# Designing a nanobody against the Tir chaperone CesT

The target is the Tir chaperone protein (CesT) from Chromobacterium.

Target sequence: MHDLTAFHHCAAELLRHLGFDAPQPAAGQEVVSLTVEQRFTLHLGAIDQDSWFMQADLGDALPSPSAALLERALRGNQIAARPWQPVAALDTEGRLGCWLRLPSHGVDLPMLAAALDALIAAAEDLLGQAEAALPR

Starting nanobody, numbered sequentially along the chain: QVQLVESGGGLVQAGGSLRLSCGASGTDDGFFVMGWYRQASGKQRELVASIRKNILAYYADSVKGRFTISRDNAKNTVYLQMNSLKPEDTAVYYCKAKQERGDTEDEYWGQGTQVTVSS

Co-folded model of the target and the binder:
């Protein structure tokens, strides 16, 4: 277990930036969550003393992603010239999502906000692709 | 000038449900954040749920999975659906709304509505 003080400060700062009048996270709280348009959940969490993550969990919105969607998700993981590039993945239970790894040091509020925006956009792109599936 | 009016509070048995509503009047402008706070007797007011531009919602851990915040931007109205209520949810529930005016933010509070959950 690592000191969560920096994570709690940054999470609270992001929440206040979003306008949520963030309370201090509970002692030992390793994850803070947001819900996007009642469609999916975002998590901001601590991995270890050097790394944090942001994750979009699409499992409820897409409980059985098609093989075609998964192929396009993999194609979207190709290296691109973007400041933040979320990685699409399946978890151990087969739930589709995407995530970013963040360093715990040198992260400021503009970087957190940009990373969050990129994550939301990637999640929405996956949801949009599920509706408009085109074979390659 | 801006007035927030809560409704939907009352007495309910544990395990029951209530739906709170908060309507805003006195402005044609929208609110970028609306939310619900509660204050139990002898305690400080705490955030229950908040929603930004009908996109991002935050929930206190104590209510996740039981409460759902939503809003109707056309009516400047925010709702709180409260399911699986517990005696610990007993409090006065307040509506809050934030409005951007140029480079500043204005905050408005409602008068509160009592929610009482009996065992």
């Amino acid at each position: 277990m690592h000191d969560l003080t920096a994570f709690h400060h940054c999470a609270a700062e992001l929440l206040r930036h979003l306008g949520f009048d963030a309370p201090q996270p509970a002692a030992g709280q390793e994850v803070v969550s947001l819900t996007v348009e009642q469609r999916f959940t975002l998590h901001l969490g601590a991995i270890d003393q050097d790394s944090w993550f942001m994750q979009a969990d699409l499992g409820d919105a897409l409980p059985s992603p098609s093989a075609a969607l998964l192929e396009r998700a993999l194609r979207g993981n190709q290296i691109a010239a973007r400041p933040w590039q979320p990685v699409a993945a399946l978890d151990t239970e087969g739930r589709l999502g995407c995530w970013l790894r963040l360093p715990s040091h040198g992260v400021d509020l503009p970087m957190l906000a940009a990373a969050l925006d990129a994550l939301i956009a990637a999640a929405e792109d996956l949801l949009g692709q599920a509706e408009a599936a085109l074979p390659r | 000038q801006v007035q927030l009016v809560e409704s939907g509070g009352g007495l309910v048995q544990a395990g029951g449900s209530l739906r709170l509503s908060c309507g805003a009047s006195g402005t044609d402008d929208g609110f970028f954040v609306m939310g619900w706070y509660r204050q139990a007797s002898g305690k400080q007011r705490e955030l229950v749920a908040s929603i930004r531009k009908n996109i991002l919602a935050y929930y206190a851990d104590s209510v996740k999975g039981r409460f759902t915040i939503s809003r109707d931007n056309a009516k400047n109205t925010v709702y709180l659906q409260m399911n699986s209520l517990k005696p610990e949810d007993t409090a006065v529930y307040y509506c809050k709304a934030k409005q951007e005016r140029g480079d500043t933010e204005d905050e408005y509070w409602g008068q509160g509505t009592q929610v009482t959950v009996s065992s």

All structures here are predicted, and all binding changes are computed from them rather than measured.

## The target's Leu18–Phe20 patch and neighbouring strand

What happens when the binder takes Gly30 to Pro and Arg52 to Leu?

Result: The pair is predicted to be severely damaging. In the starting design, Arg52 in CDR2 hydrogen-bonds to the backbone of target Leu18 and lies against Leu18 and Phe20, while Gly30 in CDR1 has no stable contact. A leucine side chain cannot make that bond, a possible cause, but the mutant cannot be placed reliably on the target.

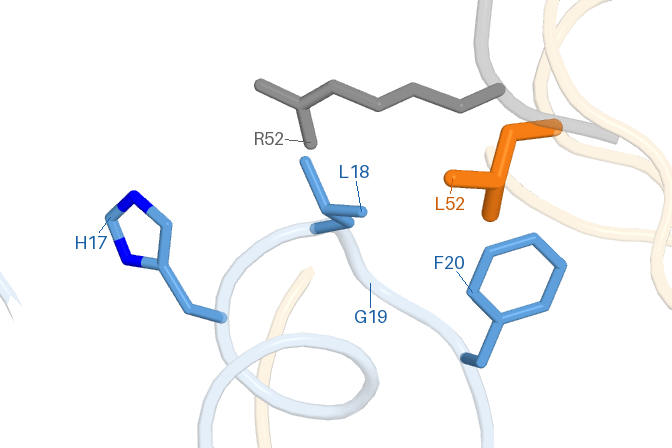
Arg52 to Leu, with the old side chain gray, the new one orange, and target His17, Leu18, Gly19 and Phe20 blue. These views use one predicted model apiece and draw its polar contacts as dashes; the text counts only contacts that most of the models share.

How does the starting design respond to Phe32 to Met with Arg52 to Phe?

Result: The modelled interface deteriorates sharply. Phe32 in CDR1 originally only grazes target Leu18 and Gly19. An aromatic ring at binder position 52 offers bulk without arginine's hydrogen-bond donors, though the mutant's pose is too uncertain to confirm this explanation.

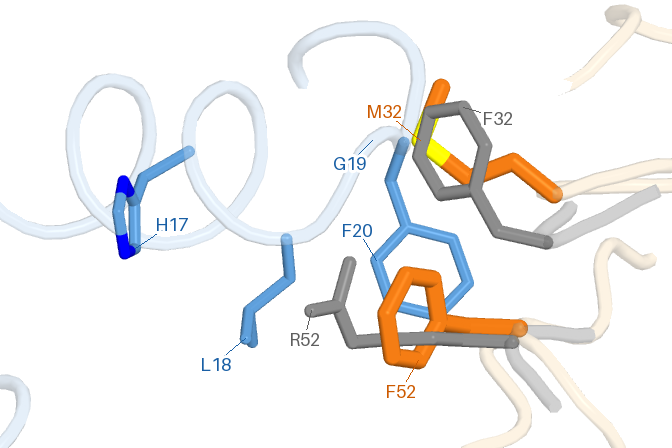
Arg52 to Phe and Phe32 to Met, beside target Leu18, Gly19 and Phe20.

What about Ala57 to Ser and Tyr58 to Leu, both in CDR2?

Result: This mutant is superior by the score and becomes the incumbent, the design on which further replacements are made. Ser57 keeps alanine's backbone hydrogen bond with target Thr35, in a strand. Leu58, like the tyrosine, rests against target Leu15, Phe20 and Leu34, and binder Phe32 settles onto target Gly19. A smaller, nonpolar side chain may fit the hydrophobic patch better, but neither replacement is tested alone.

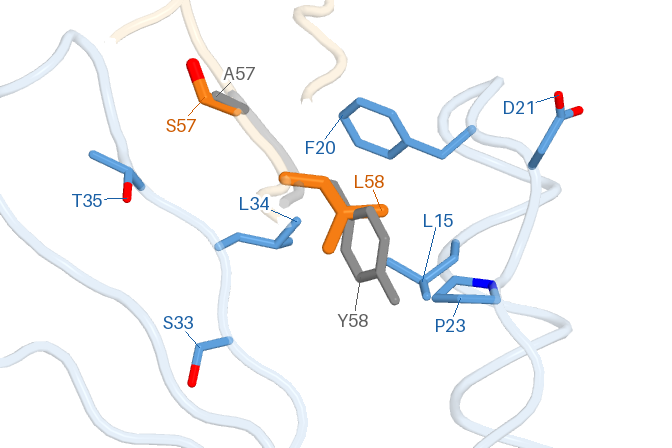
Tyr58 to Leu and Ala57 to Ser, with target Leu15, Phe20, Leu34 and Thr35.

How does this incumbent fare with Val33 to Ile and Ser50 to Leu?

Result: The mutant is far inferior by the score. In the incumbent, Val33 in CDR1 sits against target Gly19, and Ser50 in CDR2 against target Phe20. Enlarging both could crowd this target loop, although no dependable pose emerges to show it.

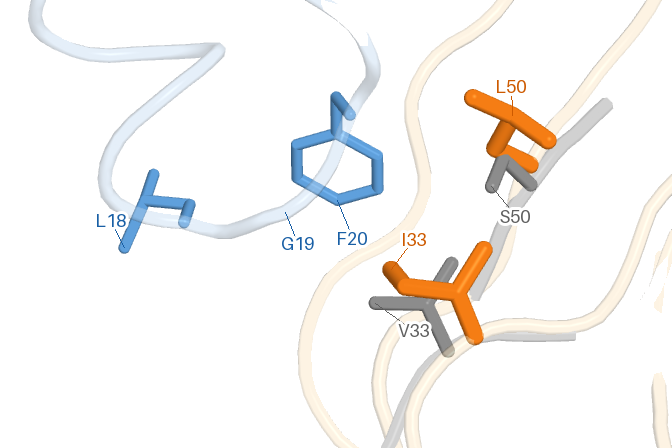
Val33 to Ile and Ser50 to Leu, near target Leu18, Gly19 and Phe20.

## Along the binder's CDR2

What follows from Ile51 to Leu and Leu58 to Ile?

Result: The modelled interface deteriorates. Binder position 51 only brushes target Phe20 with either residue. Ile58 still meets target Leu15, Phe20 and Leu34, and binder Leu56 even gains contact with target Val36. The contacts do not explain the decline, though side-chain branching may matter.

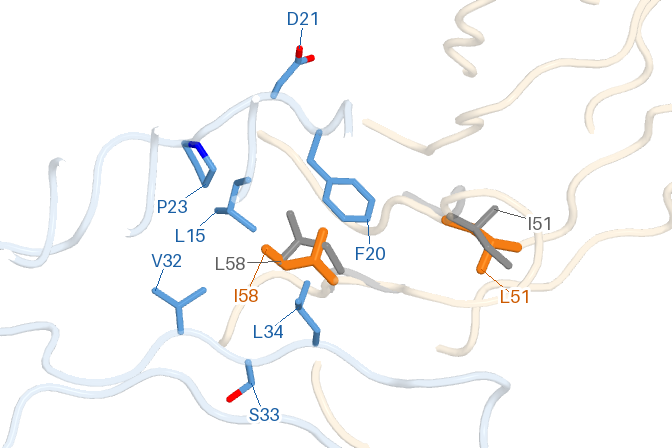
Leu58 to Ile and Ile51 to Leu, with target Leu15, Phe20 and Leu34.

And if Leu58 to Ile comes with Asn54 to His?

Result: This combination is predicted to be highly damaging. His54, like the asparagine, only skims target Glu37. Ile58 keeps target Phe20 and Leu34 but this time loses Leu15, so poorer coverage of the hydrophobic patch may contribute.

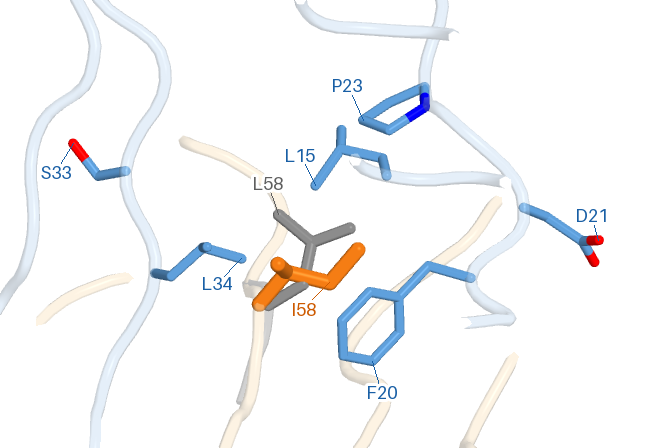
Leu58 to Ile, beside target Leu15, Phe20 and Leu34.

What is the effect of Lys53 to Gly and Asn54 to Asp?

Result: The pair is predicted to be advantageous, and both replacements join the incumbent. Binder position 53 has no lasting target contact before or after, and position 54 stays at the fringe of target Glu37, so direct contacts give no explanation. Glycine's flexibility or the more negative charge might suit the CDR2 turn.

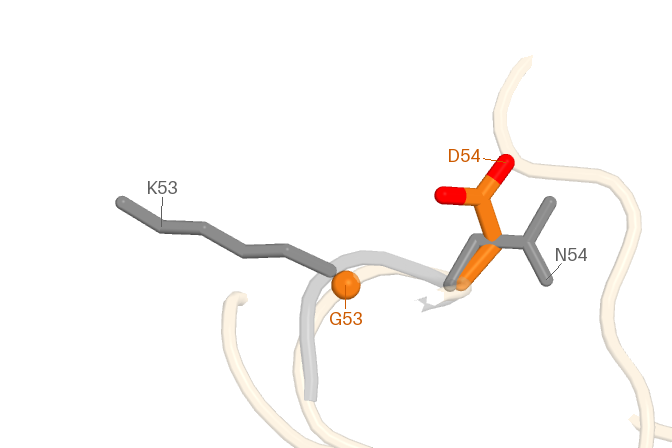
Asn54 to Asp and Lys53 to Gly, with no target residue near enough to draw.

How do Arg52 to Lys and Ser57 to Ile compare with that design?

Result: By the score, they are markedly inferior. Lys52 retains the bond to the backbone of target Leu18 and the packing against Leu18 and Phe20. Ile57 keeps the backbone bond with target Thr35 and adds packing there, while binder framework Thr68 loses target Gln38. Such modest changes hardly account for so large a drop, and either replacement could be responsible.

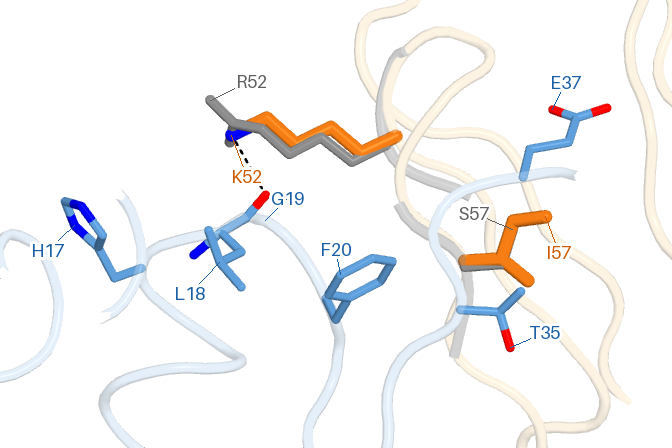
Arg52 to Lys and Ser57 to Ile, with target Leu18, Phe20, Thr35 and Glu37.

What comes of Arg52 to Trp together with Leu58 to Trp?

Result: The modelled interface deteriorates greatly. The incumbent's Arg52 and Leu58 both touch target Phe20, and two large indole rings may not fit around it. With no trustworthy pose for the mutant, crowding remains an inference.

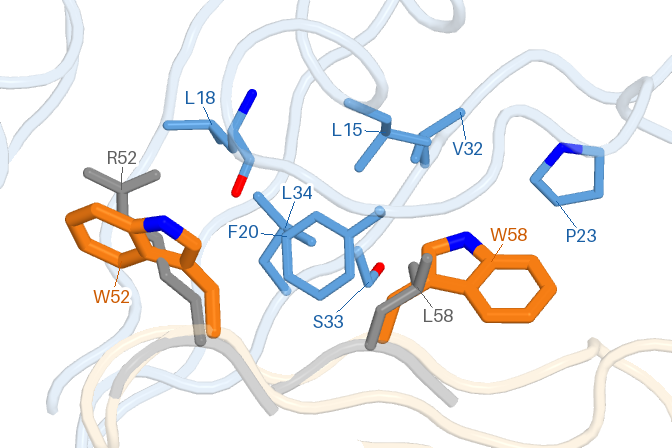
Leu58 to Trp and Arg52 to Trp, among target Leu15, Leu18, Phe20 and Leu34.

## The target's Leu34–Glu37 stretch and adjoining hydrophobic surface

What do Asp28 to Thr and Leu58 to Asn do to the binder?

Result: They are predicted to be strongly damaging. Position 28 in CDR1 makes no consistent contact in either form. Asn58 still meets target Phe20 and Leu34 but no longer Leu15, and placing a polar amide on this nonpolar surface is plausibly costly.

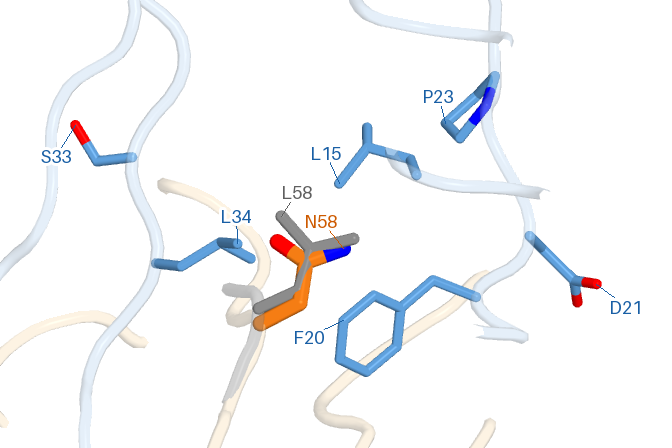
Leu58 to Asn, near target Leu15, Phe20 and Leu34.

What if Leu58 to Asn is paired with Ile55 to Pro?

Result: The pair is predicted to be tolerated, about level with the incumbent, which stays. Asn58 again lacks target Leu15, while Pro55 preserves isoleucine's backbone bond and packing with target Glu37. Binder Ser57 gains hydrogen bonds to target Glu37 and the Thr35 backbone, and binder Phe32 gains packing against target Leu18, but framework Thr68 and Ile69 lose target Gln38. The gains may offset a cost of asparagine, so losing Leu15 need not be decisive.

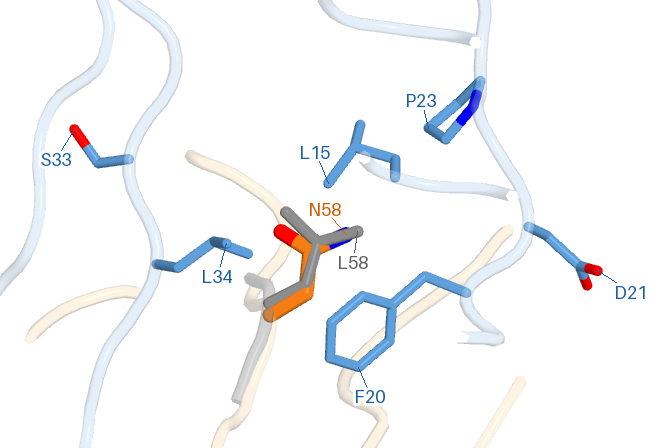
Leu58 to Asn, with target Leu15, Phe20, Pro23 and Leu34.

How does the incumbent respond to Ile55 to Lys and Leu56 to Met?

Result: The modelled interface improves greatly, making this mutant the new incumbent. Where Leu56 lies against target Leu18 and Phe20, Met56 reaches Phe20, Leu34 and Val36. Lys55 gives up the backbone bond and packing with target Glu37 and only grazes Thr35 and Val36. Binder Arg52 also loses its packing against target Leu18, and Thr68 and Ile69 let go of target Gln38. Flexible methionine bridging the target's loop and strand may outweigh these losses, though its effect cannot be separated from lysine's.

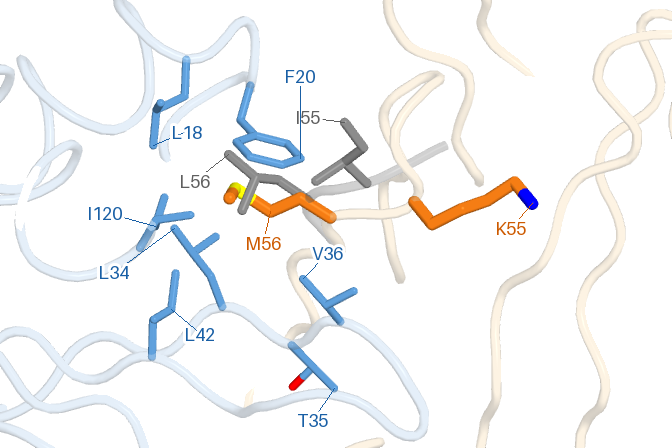
Leu56 to Met and Ile55 to Lys, with target Leu18, Phe20, Leu34, Thr35 and Val36.

What happens with Lys55 to Asn and Leu58 to Pro?

Result: The score rates this mutant far inferior. Asn55 has the same faint contact with target Thr35 and Val36 as lysine. Pro58 keeps target Phe20 and Leu34 but loses Leu15. Its short ring may cover the patch poorly and constrain the backbone next to binder Ser57.

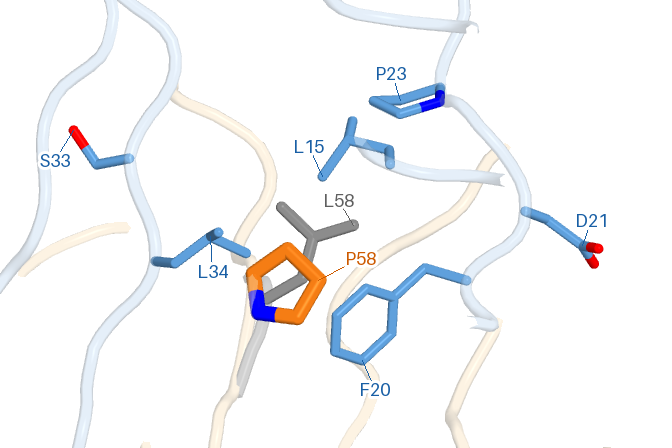
Leu58 to Pro, beside target Leu15, Phe20 and Leu34.

## Around the backbone of target Leu18 and Gly19

How do Arg52 to Tyr and Leu58 to Ile fare?

Result: Together they are predicted to be very damaging. The incumbent's Arg52 bonds to the backbone of target Leu18 and touches Phe20, while its Leu58 covers target Leu15, Phe20 and Leu34. Tyrosine's rigid ring may be unable to reproduce arginine's geometry, but the mutant's placement is too uncertain to assign contacts.

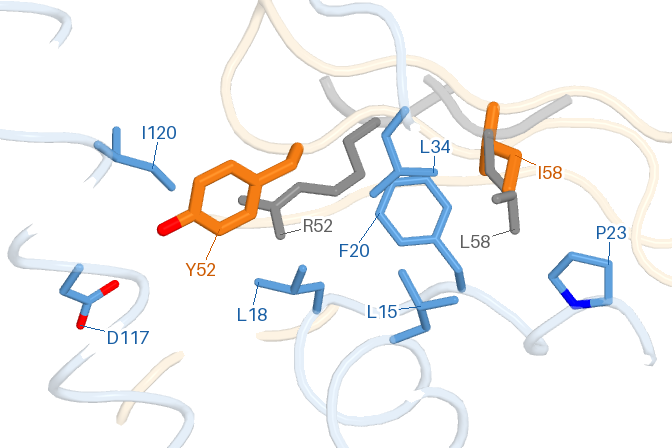
Leu58 to Ile and Arg52 to Tyr, with target Leu15, Leu18, Phe20 and Leu34.

What is the outcome of Val33 to Ile with Arg52 to Ser?

Result: The modelled interface deteriorates steeply. Ile33 adds target Phe20 to valine's contact with Gly19. Ser52, however, loses the bond to target Leu18 and scarcely reaches Phe20, and Lys98 in CDR3 loses its bond to the backbone of target Gly19. The extra packing probably cannot make up for the missing hydrogen bonds.

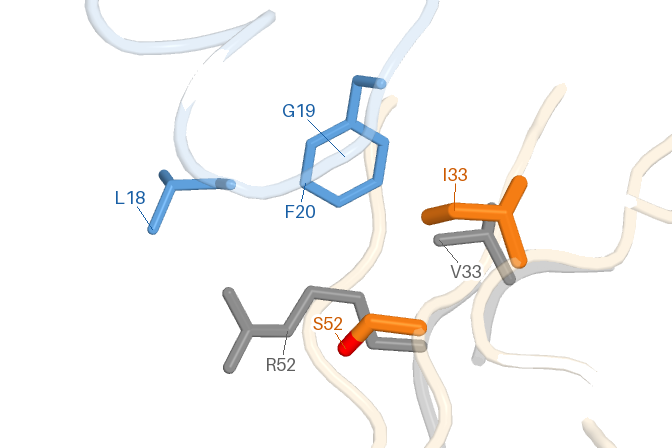
Val33 to Ile and Arg52 to Ser, near target Leu18, Gly19 and Phe20.

## The whole interface

The best design overall is far superior to the start by the score, and its interface is predicted with confidence. It carries Lys53 to Gly, Asn54 to Asp, Ile55 to Lys, Leu56 to Met, Ala57 to Ser and Tyr58 to Leu, all in CDR2.

Final sequence: QVQLVESGGGLVQAGGSLRLSCGASGTDDGFFVMGWYRQASGKQRELVASIRGDKMSLYADSVKGRFTISRDNAKNTVYLQMNSLKPEDTAVYYCKAKQERGDTEDEYWGQGTQVTVSS

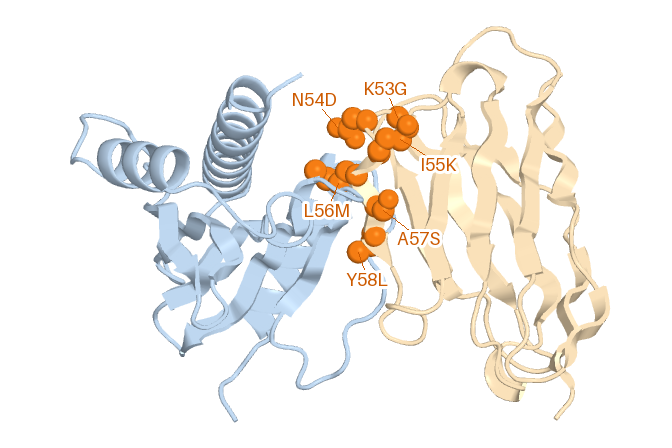
The final complex, with the target pale blue, the binder pale orange and the side chains that differ from the start as orange spheres.

The predictions favor a binder that surrounds target Phe20 and covers nearby Leu15, Leu34 and Val36 with medium-sized nonpolar side chains, here Met56 and Leu58. Between them, small Ser57 pairs its backbone with target Thr35. They also favor keeping Arg52, whose long side chain bonds to the backbone of target Leu18. Every mutant replacing it fares far worse, even with lysine, although each carries a second replacement.

Along the target's loop, binder Phe32, Val33, Leu47 and Ser50 supply packing. Target Asp21 takes a hydrogen bond from binder Tyr37 and salt bridges from Lys96 and Lys98, with the like-charged binder Glu107 close by; these polar positions remain untested.

The predictions argue against enlarging binder positions 33 and 50 together. They also give no support to isoleucine, proline, tryptophan or asparagine at position 58, though asparagine is tolerated alongside Pro55.